Student: The target is the DUF4258 domain-containing protein from Lichenibacterium minor, possibly just one domain of it: MKERLRMAQANYKTETGVVRSVAANPSCHWIWTRHAREEMRNDQRVIADIQHALTNGHVDLIERKQDDVWRVLGRDLDGKPCGVACAVDEDIPSIKVITTF

The starting nanobody, numbered sequentially along its chain, is: QVQLVESGGGLVQAGGSLRLSCAASGFTSSIYQMAWYRQAPGKEREWVAAIGVETDLTKYADSVKGRFTISRDNAKNTVYLQMNSLKPEDTAVYYCYVFSSRQYWGQGTQVTVSA

In silico complex, binder last:
């Protein structure tokens, strides 16, 4: 099961390109849940850490429930592993940061 | 509406100091982060320093750690960048950045550090 999930992660190259492009777009609208802000505080992260992780990370999982939630794995500005669960809309453009870890 | 007013740039000799200011006004949503970026000729804009508004947590690019200090005045919605021990490679246009519901950028202030 975990090996199949790791192989599925390799199939998200298009979504990785989308999230990197949207996160780098100066016109991107950002939405932060209260939970995401609390997790960032607990991990001593600023918004720049999350923007860095999204611009330079990769999508490893997409949960397709009511809303598609993308899990992006990257590093923060201190070089520590940084995961971001987010909803991405290329057309607005927007990123909703649901949680960070 | 939203206005970011930068000041404090100029010409200085290497080893000198400058203090940049950016006054933010016209925001209808909470401000979450204030920051400074810079862009040297022929290079991409790069992050320099950031301060979280709720936490006052500060972070710095490696190239400026120990030389630059970001701070803010909450009563005035103003962010500062104290730049000490300036080097010629610090020469750039410095941009104020405010994150609220979206990203907002100042027009930039030139800092030139002569050898």
């Amino acid at each position: 099961m975990k090996e199949r999930l790791r192989m599925a992660q390799a199939n998200y190259k298009t979504e990785t390109g989308v999230v990197r492009s949207v996160a780098a777009n100066p016109s991107c609208h950002w939405i932060w849940t209260r939970h995401a802000r609390e997790e960032m505080r607990n991990d001593q992260r600023v918004i720049a850490d999350i923007q860095h992780a999204l611009t330079n990370g990769h999508v490893d999982l997409i949960e397709r429930k009511q809303d598609d939630v993308w899990r992006v794995l990257g590093r923060d500005l201190d070089g520590k592993p940084c995961g971001v669960a987010c909803a991405v809309d290329e057309d607005i453009p927007s990123i909703k940061v649901i949680t960070t870890f | 509406q939203v206005q970011l007013v930068e000041s404090g740039g100029g010409l200085v000799q290497a080893g000198g100091s400058l203090r940049l200011s950016c006054a933010a006004s016209g925001f209808t949503s909470s401000i979450y982060q204030m920051a400074w970026y810079r862009q040297a000729p022929g290079k991409e804009r790069e992050w320099v320093a950031a301060i979280g508004v709720e936490t006052d947590l500060t972070k710095y690019a490696d190239s400026v750690k120990g030389r630059f200090t970001i701070s803010r005045d909450n009563a005035k919605n103003t962010v500062y960048l104290q730049m000490n021990s300036l080097k010629p490679e610090d020469t750039a246009v410095y941009y104020c950045y405010v994150f609220s519901s979206r990203q907002y950028w100042g027009q930039g202030t030139q800092v030139t550090v002569s050898a």

All structures and effects discussed here come from computation, not experiment.

Assuming the Q103->T variant were built, would it beat the starting design at binding the target?

Tutor: Probably not; it is predicted to fall short. Q103, in the binder's CDR3, only grazes the target's N25, P26, C28, W30 and Q51. With the shorter, branched threonine, the complex cannot be modelled reliably, a cost those light contacts hardly explain. The starting design remains the parent.

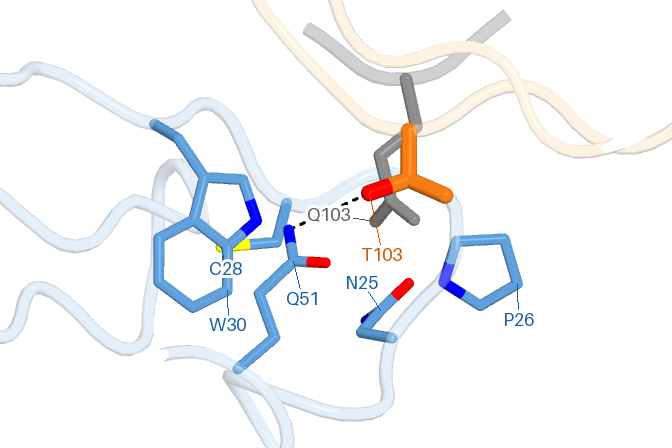
Q103->T near target N25, P26, C28, W30 and Q51, with the old side chain gray, the new one orange and the target's residues blue. Each close-up shows one of several predicted models, with close polar atoms joined by dashes; the text follows the consensus of the predictions, so the two can differ.

Student: What happens to affinity when K59->W is introduced?

Tutor: Predicted affinity falls. K59, in CDR2, forms salt bridges with the target's D49 and D78, hydrogen-bonds to the backbone of Q44 and lies against V46. Tryptophan is bulky and uncharged, so it cannot pair with those aspartates, which may be why no dependable binding pose emerges.

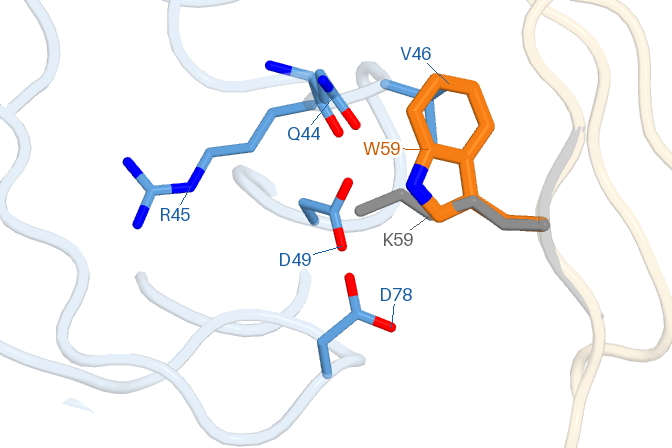
K59->W, overlaid on the parent's pose, with target Q44, R45, V46, D49 and D78.

Student: Could you tell me whether Y32->D + L57->Y makes a weaker binder?

Tutor: Yes, a weaker one is predicted. In the parent, Y32 of CDR1 rests against the target's helical R37, and L57 of CDR2 against its Q44, R45 and V46 loop. The design trades a ring for a small acid at one site and adds a ring at the other. Its placement is uncertain, and neither substitution can be blamed alone.

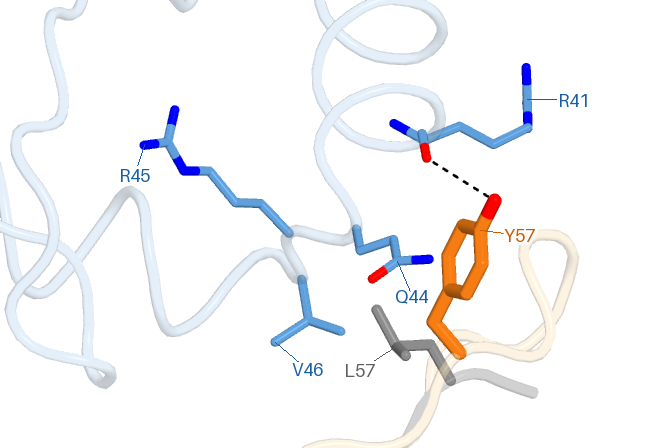
L57->Y beside target R41, Q44, R45 and V46.

Student: Does T55->Q + F99->L weaken binding?

Tutor: No, it is predicted to strengthen it. In CDR2, T55 leans on the target's R41, which glutamine only brushes. In CDR3, F99 touches the target's W30, W32 and I47; leucine gives up W30, keeps the others and adds R37. A smaller, flexible hydrophobic group may settle better there, though this design alone cannot divide the credit. It becomes the parent.

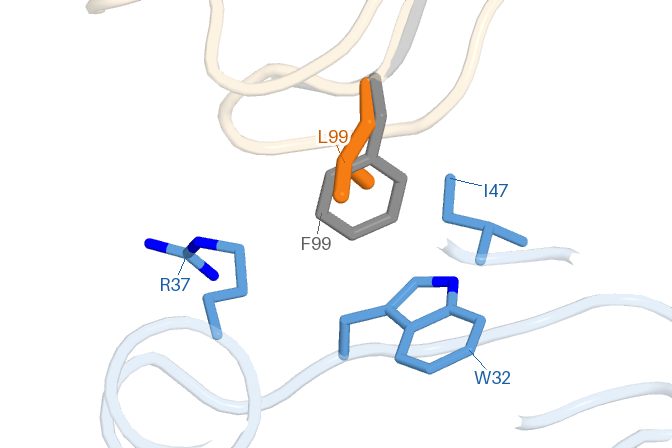
F99->L, with the old binder overlaid on the new pose, among target W32, R37 and I47.

Student: Is K59->L predicted to strengthen or weaken binding?

Tutor: To weaken it greatly, leaving no trustworthy pose. Leucine could imitate lysine's hydrocarbon stem against the target's V46, but it has no amine for D49, D78 or the Q44 backbone. Hydrophobic contact alone seems insufficient here.

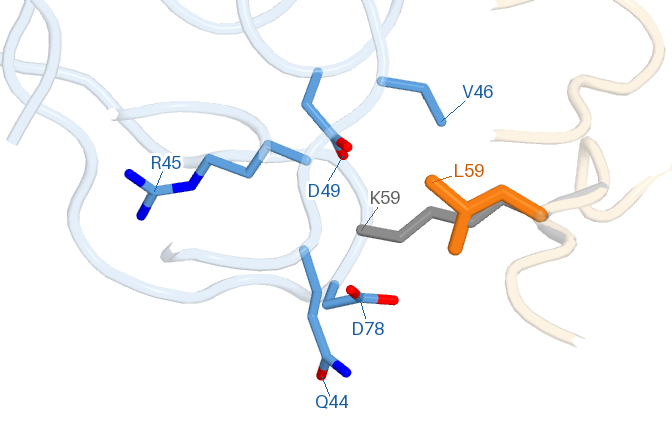
K59->L, overlaid on the parent's pose, with target Q44, R45, V46, D49 and D78.

Student: Explain whether K59->D gains or loses affinity compared with the parent.

Tutor: It loses a great deal of predicted affinity, and again the docking is unresolved. Aspartate would put a negative charge near the target's D49 and D78, where lysine forms salt bridges. Repulsion may contribute, but the feature shared with tryptophan and leucine is the missing positive charge.

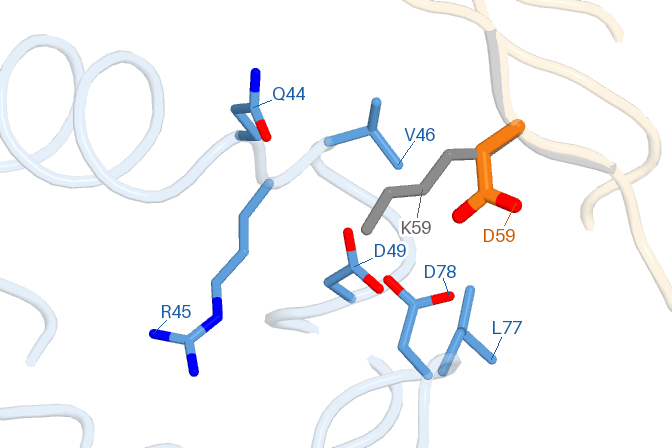
K59->D, overlaid on the parent's pose, with target Q44, R45, V46, D49, L77 and D78.

Student: If the L99->F variant were made, would it outdo the parent?

Tutor: Probably not; it is expected to bind less well. Leucine sits against the target's W32, R37 and I47, whereas restoring phenylalanine leaves the pose in doubt. Since the binder keeps Q55, this reversal isolates position 99 and suggests that leucine contributes to the earlier gain.

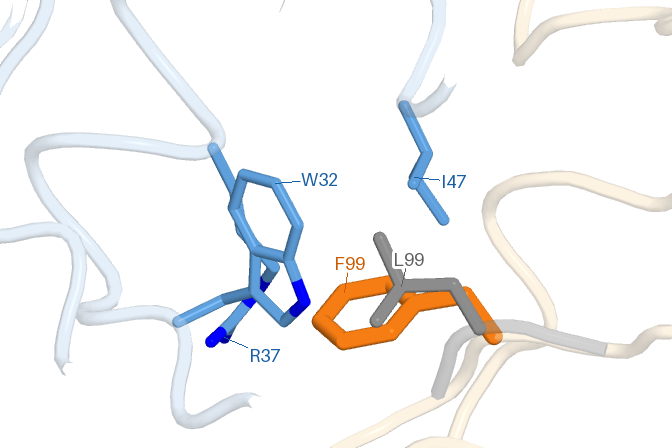
L99->F, overlaid on the parent's pose, with target W32, R37 and I47.

Student: What does Q103->E do to affinity?

Tutor: Predicted affinity rises. Glutamine lies against the target's W30, while glutamate only skims W30 and W32, and the binder's L99 loses touch with I47. These contacts don't explain the gain, although glutamate does keep the reach that threonine lacks. E103 is carried forward.

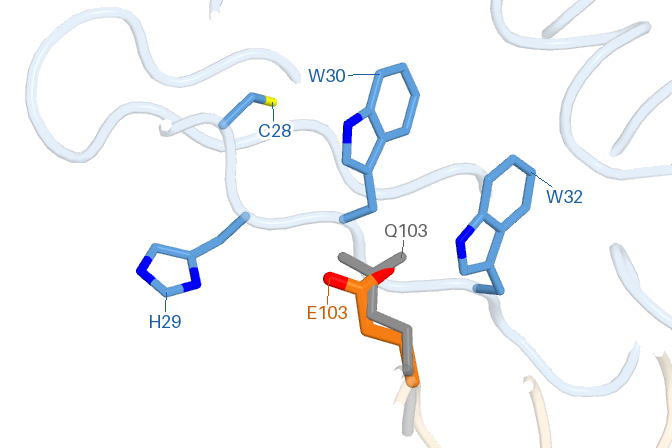
Q103->E beside target C28, H29, W30 and W32.

Student: I wonder whether L57->I + L99->F gives a weaker binder.

Tutor: Yes, much weaker in the prediction. L57 meets the target's Q44 and V46, but isoleucine, branching nearer the backbone, retains only Q44. F99 keeps leucine's contacts with W32 and R37 and adds I47. The binder's Q33 and Q55 also pick up I47 and R41, respectively, so added contacts need not mean a better design. Phenylalanine is already disfavored alone; isoleucine's share is unknown.

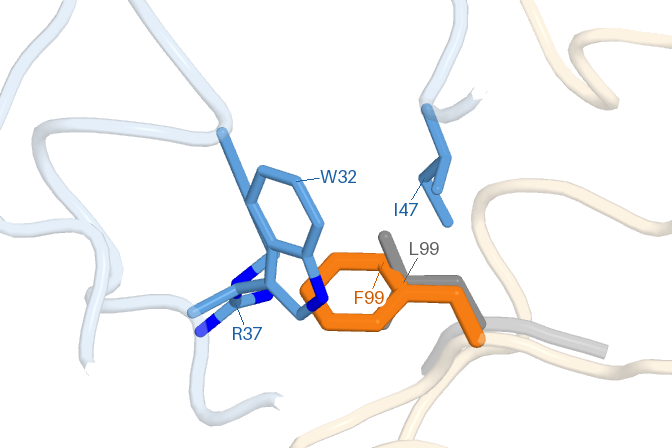
L99->F among target W32, R37 and I47.

Student: Does S30->P + Y32->L + Q55->S weaken binding?

Tutor: Yes, according to the prediction. Binder positions 30, in CDR1, and 55 have no consistent target contact before or after, and L32 meets the target's R37 as tyrosine does. Elsewhere, L99 regains the target's I47 while L57 loses V46. Removing the aromatic ring or stiffening CDR1 with proline could matter, but the contacts single out no cause.

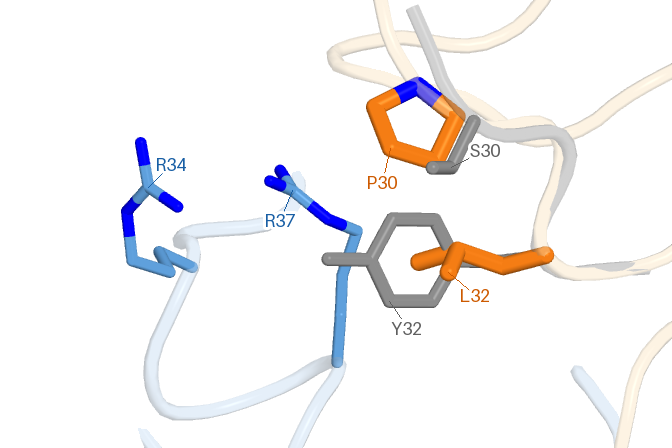
Y32->L and S30->P near target R34 and R37.

Student: Is L57->R expected to strengthen or weaken binding?

Tutor: It is expected to strengthen it. Arginine keeps leucine's contact with the target's Q44 and exchanges V46 for a salt bridge with D78. Its length and charge plausibly suit the acidic patch that the binder's K59 already engages. Elsewhere, Y32 gains the target's E38 and S101 gains a backbone hydrogen bond with R37, while Q33 loses its bond to the R45 backbone. This is the new parent.

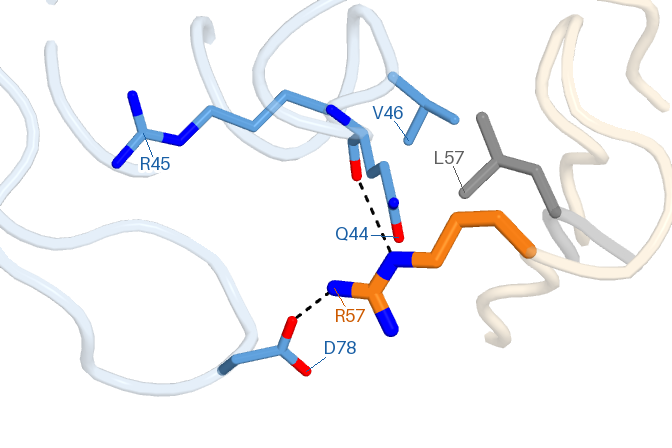
L57->R with target Q44, R45, V46 and D78.

Student: Does G52->Y + S101->V gain or lose affinity against that parent?

Tutor: It loses heavily in the prediction, with no reliable arrangement of the two proteins. G52, in CDR2, just reaches the target's V46, and S101, in CDR3, has that backbone bond with R37. Tyrosine might crowd the target's loop, or branched valine might distort CDR3; the two cannot be separated.

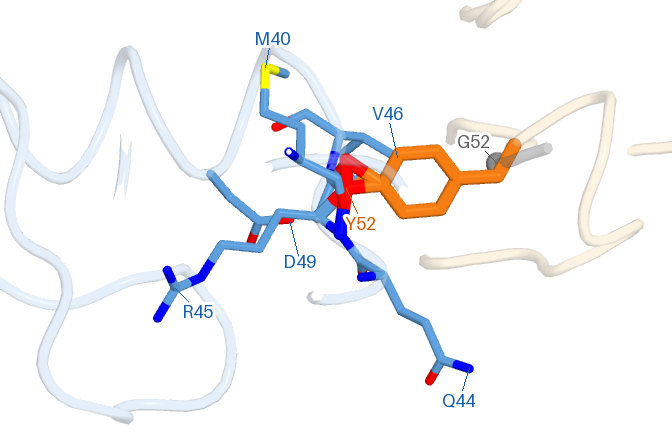
G52->Y near target M40, Q44, R45, V46 and D49.

Student: Assuming Y32->L + V53->I + K59->R were built, would it beat the parent?

Tutor: Probably not; it is predicted to fall far short. Y32 spans the target's R37, E38 and R41, whereas leucine reaches only R37. Position 53, in CDR2, has no steady contact either way. R59 keeps the salt bridges to D49 and D78 but loses L77. The binder's R57 gains a hydrogen bond to Q44, yet L99 and S101 both lose R37. Keeping the charge at 59 is not enough here, perhaps because the grip on the target's helix loosens.

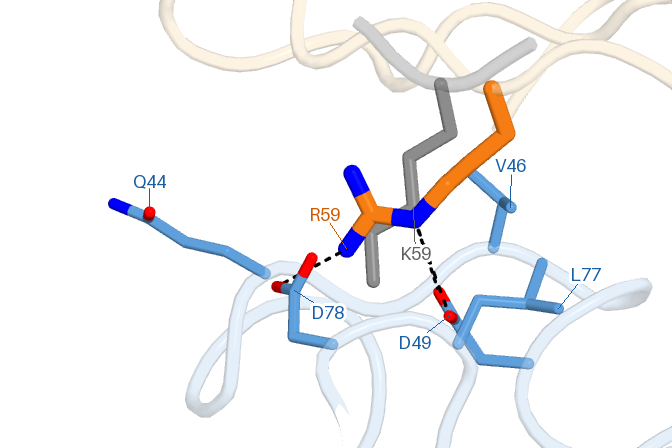
K59->R with target Q44, V46, D49, L77 and D78.

Student: What happens to affinity with V53->S + R57->M + S100->D?

Tutor: Predicted affinity falls sharply. Methionine still touches the target's Q44 but cannot form arginine's salt bridge with D78. S53 newly brushes R41, and D100, in CDR3, keeps serine's backbone bond with R37. The binder's Y37 gains a hydrogen bond to Q51 and L99 regains I47, but Y32 loses E38, S101 loses R37, and E103 loses a hydrogen bond it makes to W32 in this parent. The missing charge at 57 is a plausible cause, though not an isolated one.

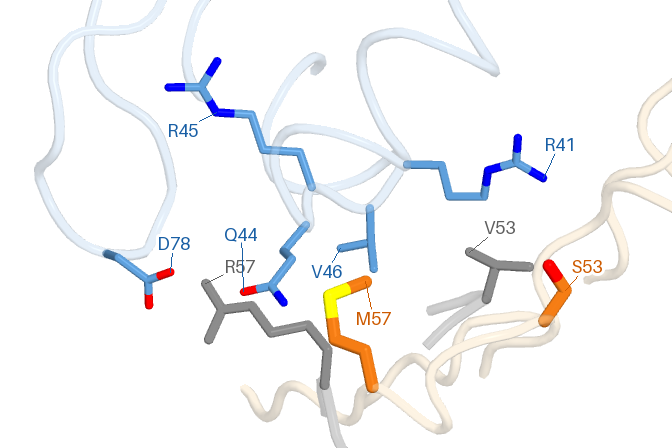
R57->M and V53->S near target R41, Q44, R45, V46 and D78.

Student: Might you tell me whether Y32->H + R57->G + L99->G makes a weaker binder?

Tutor: Yes, a far weaker one is predicted, without a credible pose. The glycines remove the side chains that bridge to the target's D78 and cover W32 and R37. Histidine also offers less surface than tyrosine to R37, E38 and R41. Support probably shrinks in all three CDRs at once.

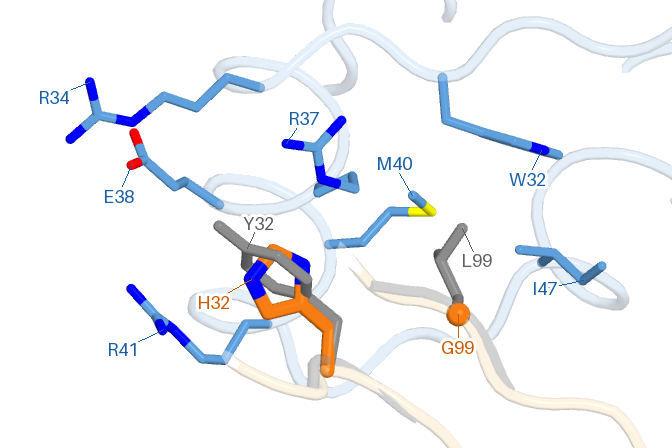
Y32->H and L99->G, overlaid on the parent's pose, with target W32, R34, R37, E38, M40, R41 and I47.

Student: Does Q33->P + V53->Y + S100->Q weaken binding?

Tutor: Yes, severely in the prediction, and the binding mode becomes uncertain. Q33, in CDR1, touches the target's V46 and hydrogen-bonds to the I47 backbone; proline has no donor for that bond and restricts the chain. V53 has no steady contact, and S100 bonds with R37 through backbone. Proline is a natural suspect, but either larger side chain could also interfere.

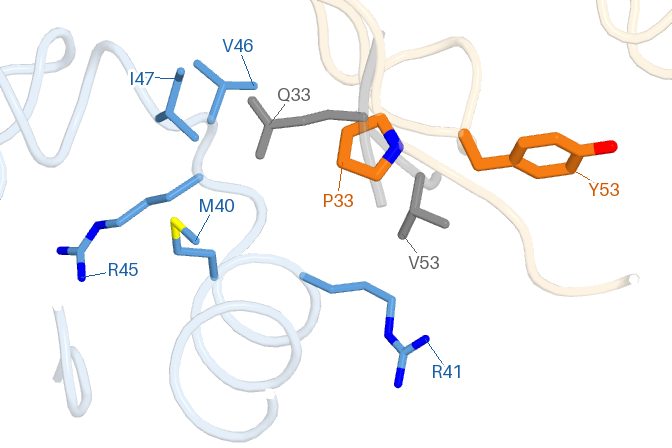
Q33->P and V53->Y, overlaid on the parent's pose, with target M40, R41, R45, V46 and I47.

Student: Is G52->L + Q55->S + S101->D predicted to strengthen or weaken binding?

Tutor: To strengthen it. Where glycine only grazes the target's V46, leucine nestles against Q44, R45 and V46, apparently filling spare room. S55 lightly meets Q44, where glutamine has no steady contact. D101 keeps the backbone bond with R37, and its charge may suit that arginine, though no salt bridge appears. The binder's K59 also recovers its bond to the Q44 backbone. Leucine makes the most visible difference, but the credit belongs to the set, and all three are carried forward.

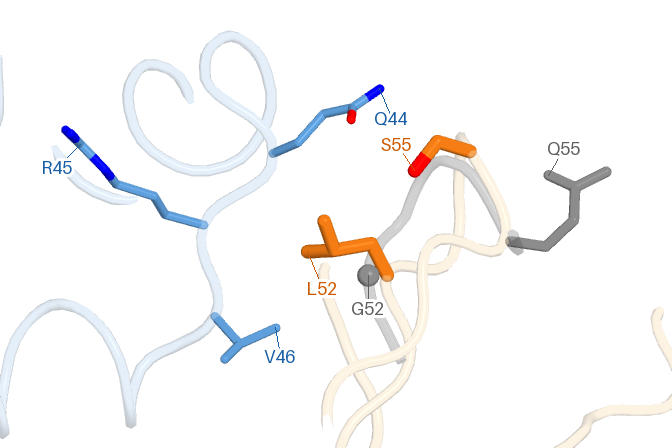
G52->L and Q55->S beside target Q44, R45 and V46.

Student: Explain whether L52->A + K59->I + D101->E gains or loses affinity.

Tutor: It loses predicted affinity. Alanine only skims the target's Q44 and V46, where leucine fits closely. I59 touches L77 but gives up V46, both salt bridges and the Q44 backbone bond. E101 keeps the backbone bond with R37, while the binder's E103 loses its hydrogen bond to W32. S55 moves against Q44, and R57 picks up D49 and the Q44 backbone, perhaps partly standing in for lysine. The parent stays.

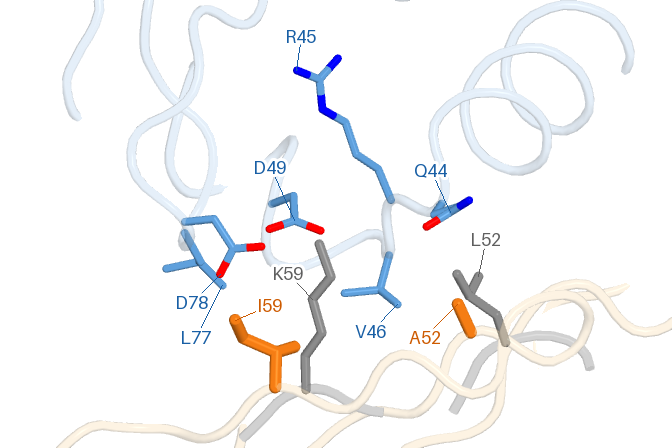
K59->I and L52->A with target Q44, R45, V46, D49, L77 and D78.

Student: Which design is best overall?

Tutor: The one with G52->L + T55->S + L57->R + F99->L + S101->D + Q103->E relative to the start. It is predicted to bind far better than the starting nanobody, with a confidently modelled interface.

Its sequence is: QVQLVESGGGLVQAGGSLRLSCAASGFTSSIYQMAWYRQAPGKEREWVAAILVESDRTKYADSVKGRFTISRDNAKNTVYLQMNSLKPEDTAVYYCYVLSDREYWGQGTQVTVSA

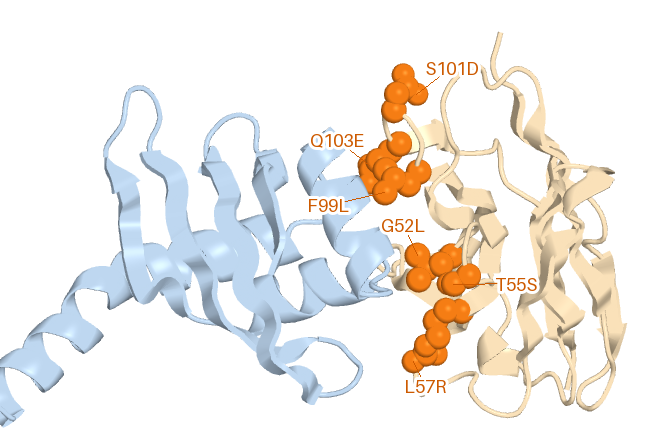
The final complex, with the target pale blue, the binder pale orange and side chains that differ from the start as orange spheres.

Student: What does this target want from a binder?

Tutor: The predictions favor positive charge facing the target's D49 and D78, supplied by lysine at binder position 59 and arginine at 57. Along the target's loop from Q44 to I47, they favor hydrophobic filling and backbone hydrogen bonds, as L52, Q33 and K59 provide. The target's helix around R37 and R41 is met by the broad ring of Y32, a salt bridge from E54 and backbone bonds involving S100 and D101. Beside the target's W32, leucine is preferred at 99 and glutamate at 103.

The clearest things to avoid are uncharged or acidic residues at 59, phenylalanine at 99 and threonine at 103. Replacing Y32, removing the charge at 57, or placing proline at 33 or tyrosine at 52 also accompanies predicted losses, though only in combination with other substitutions.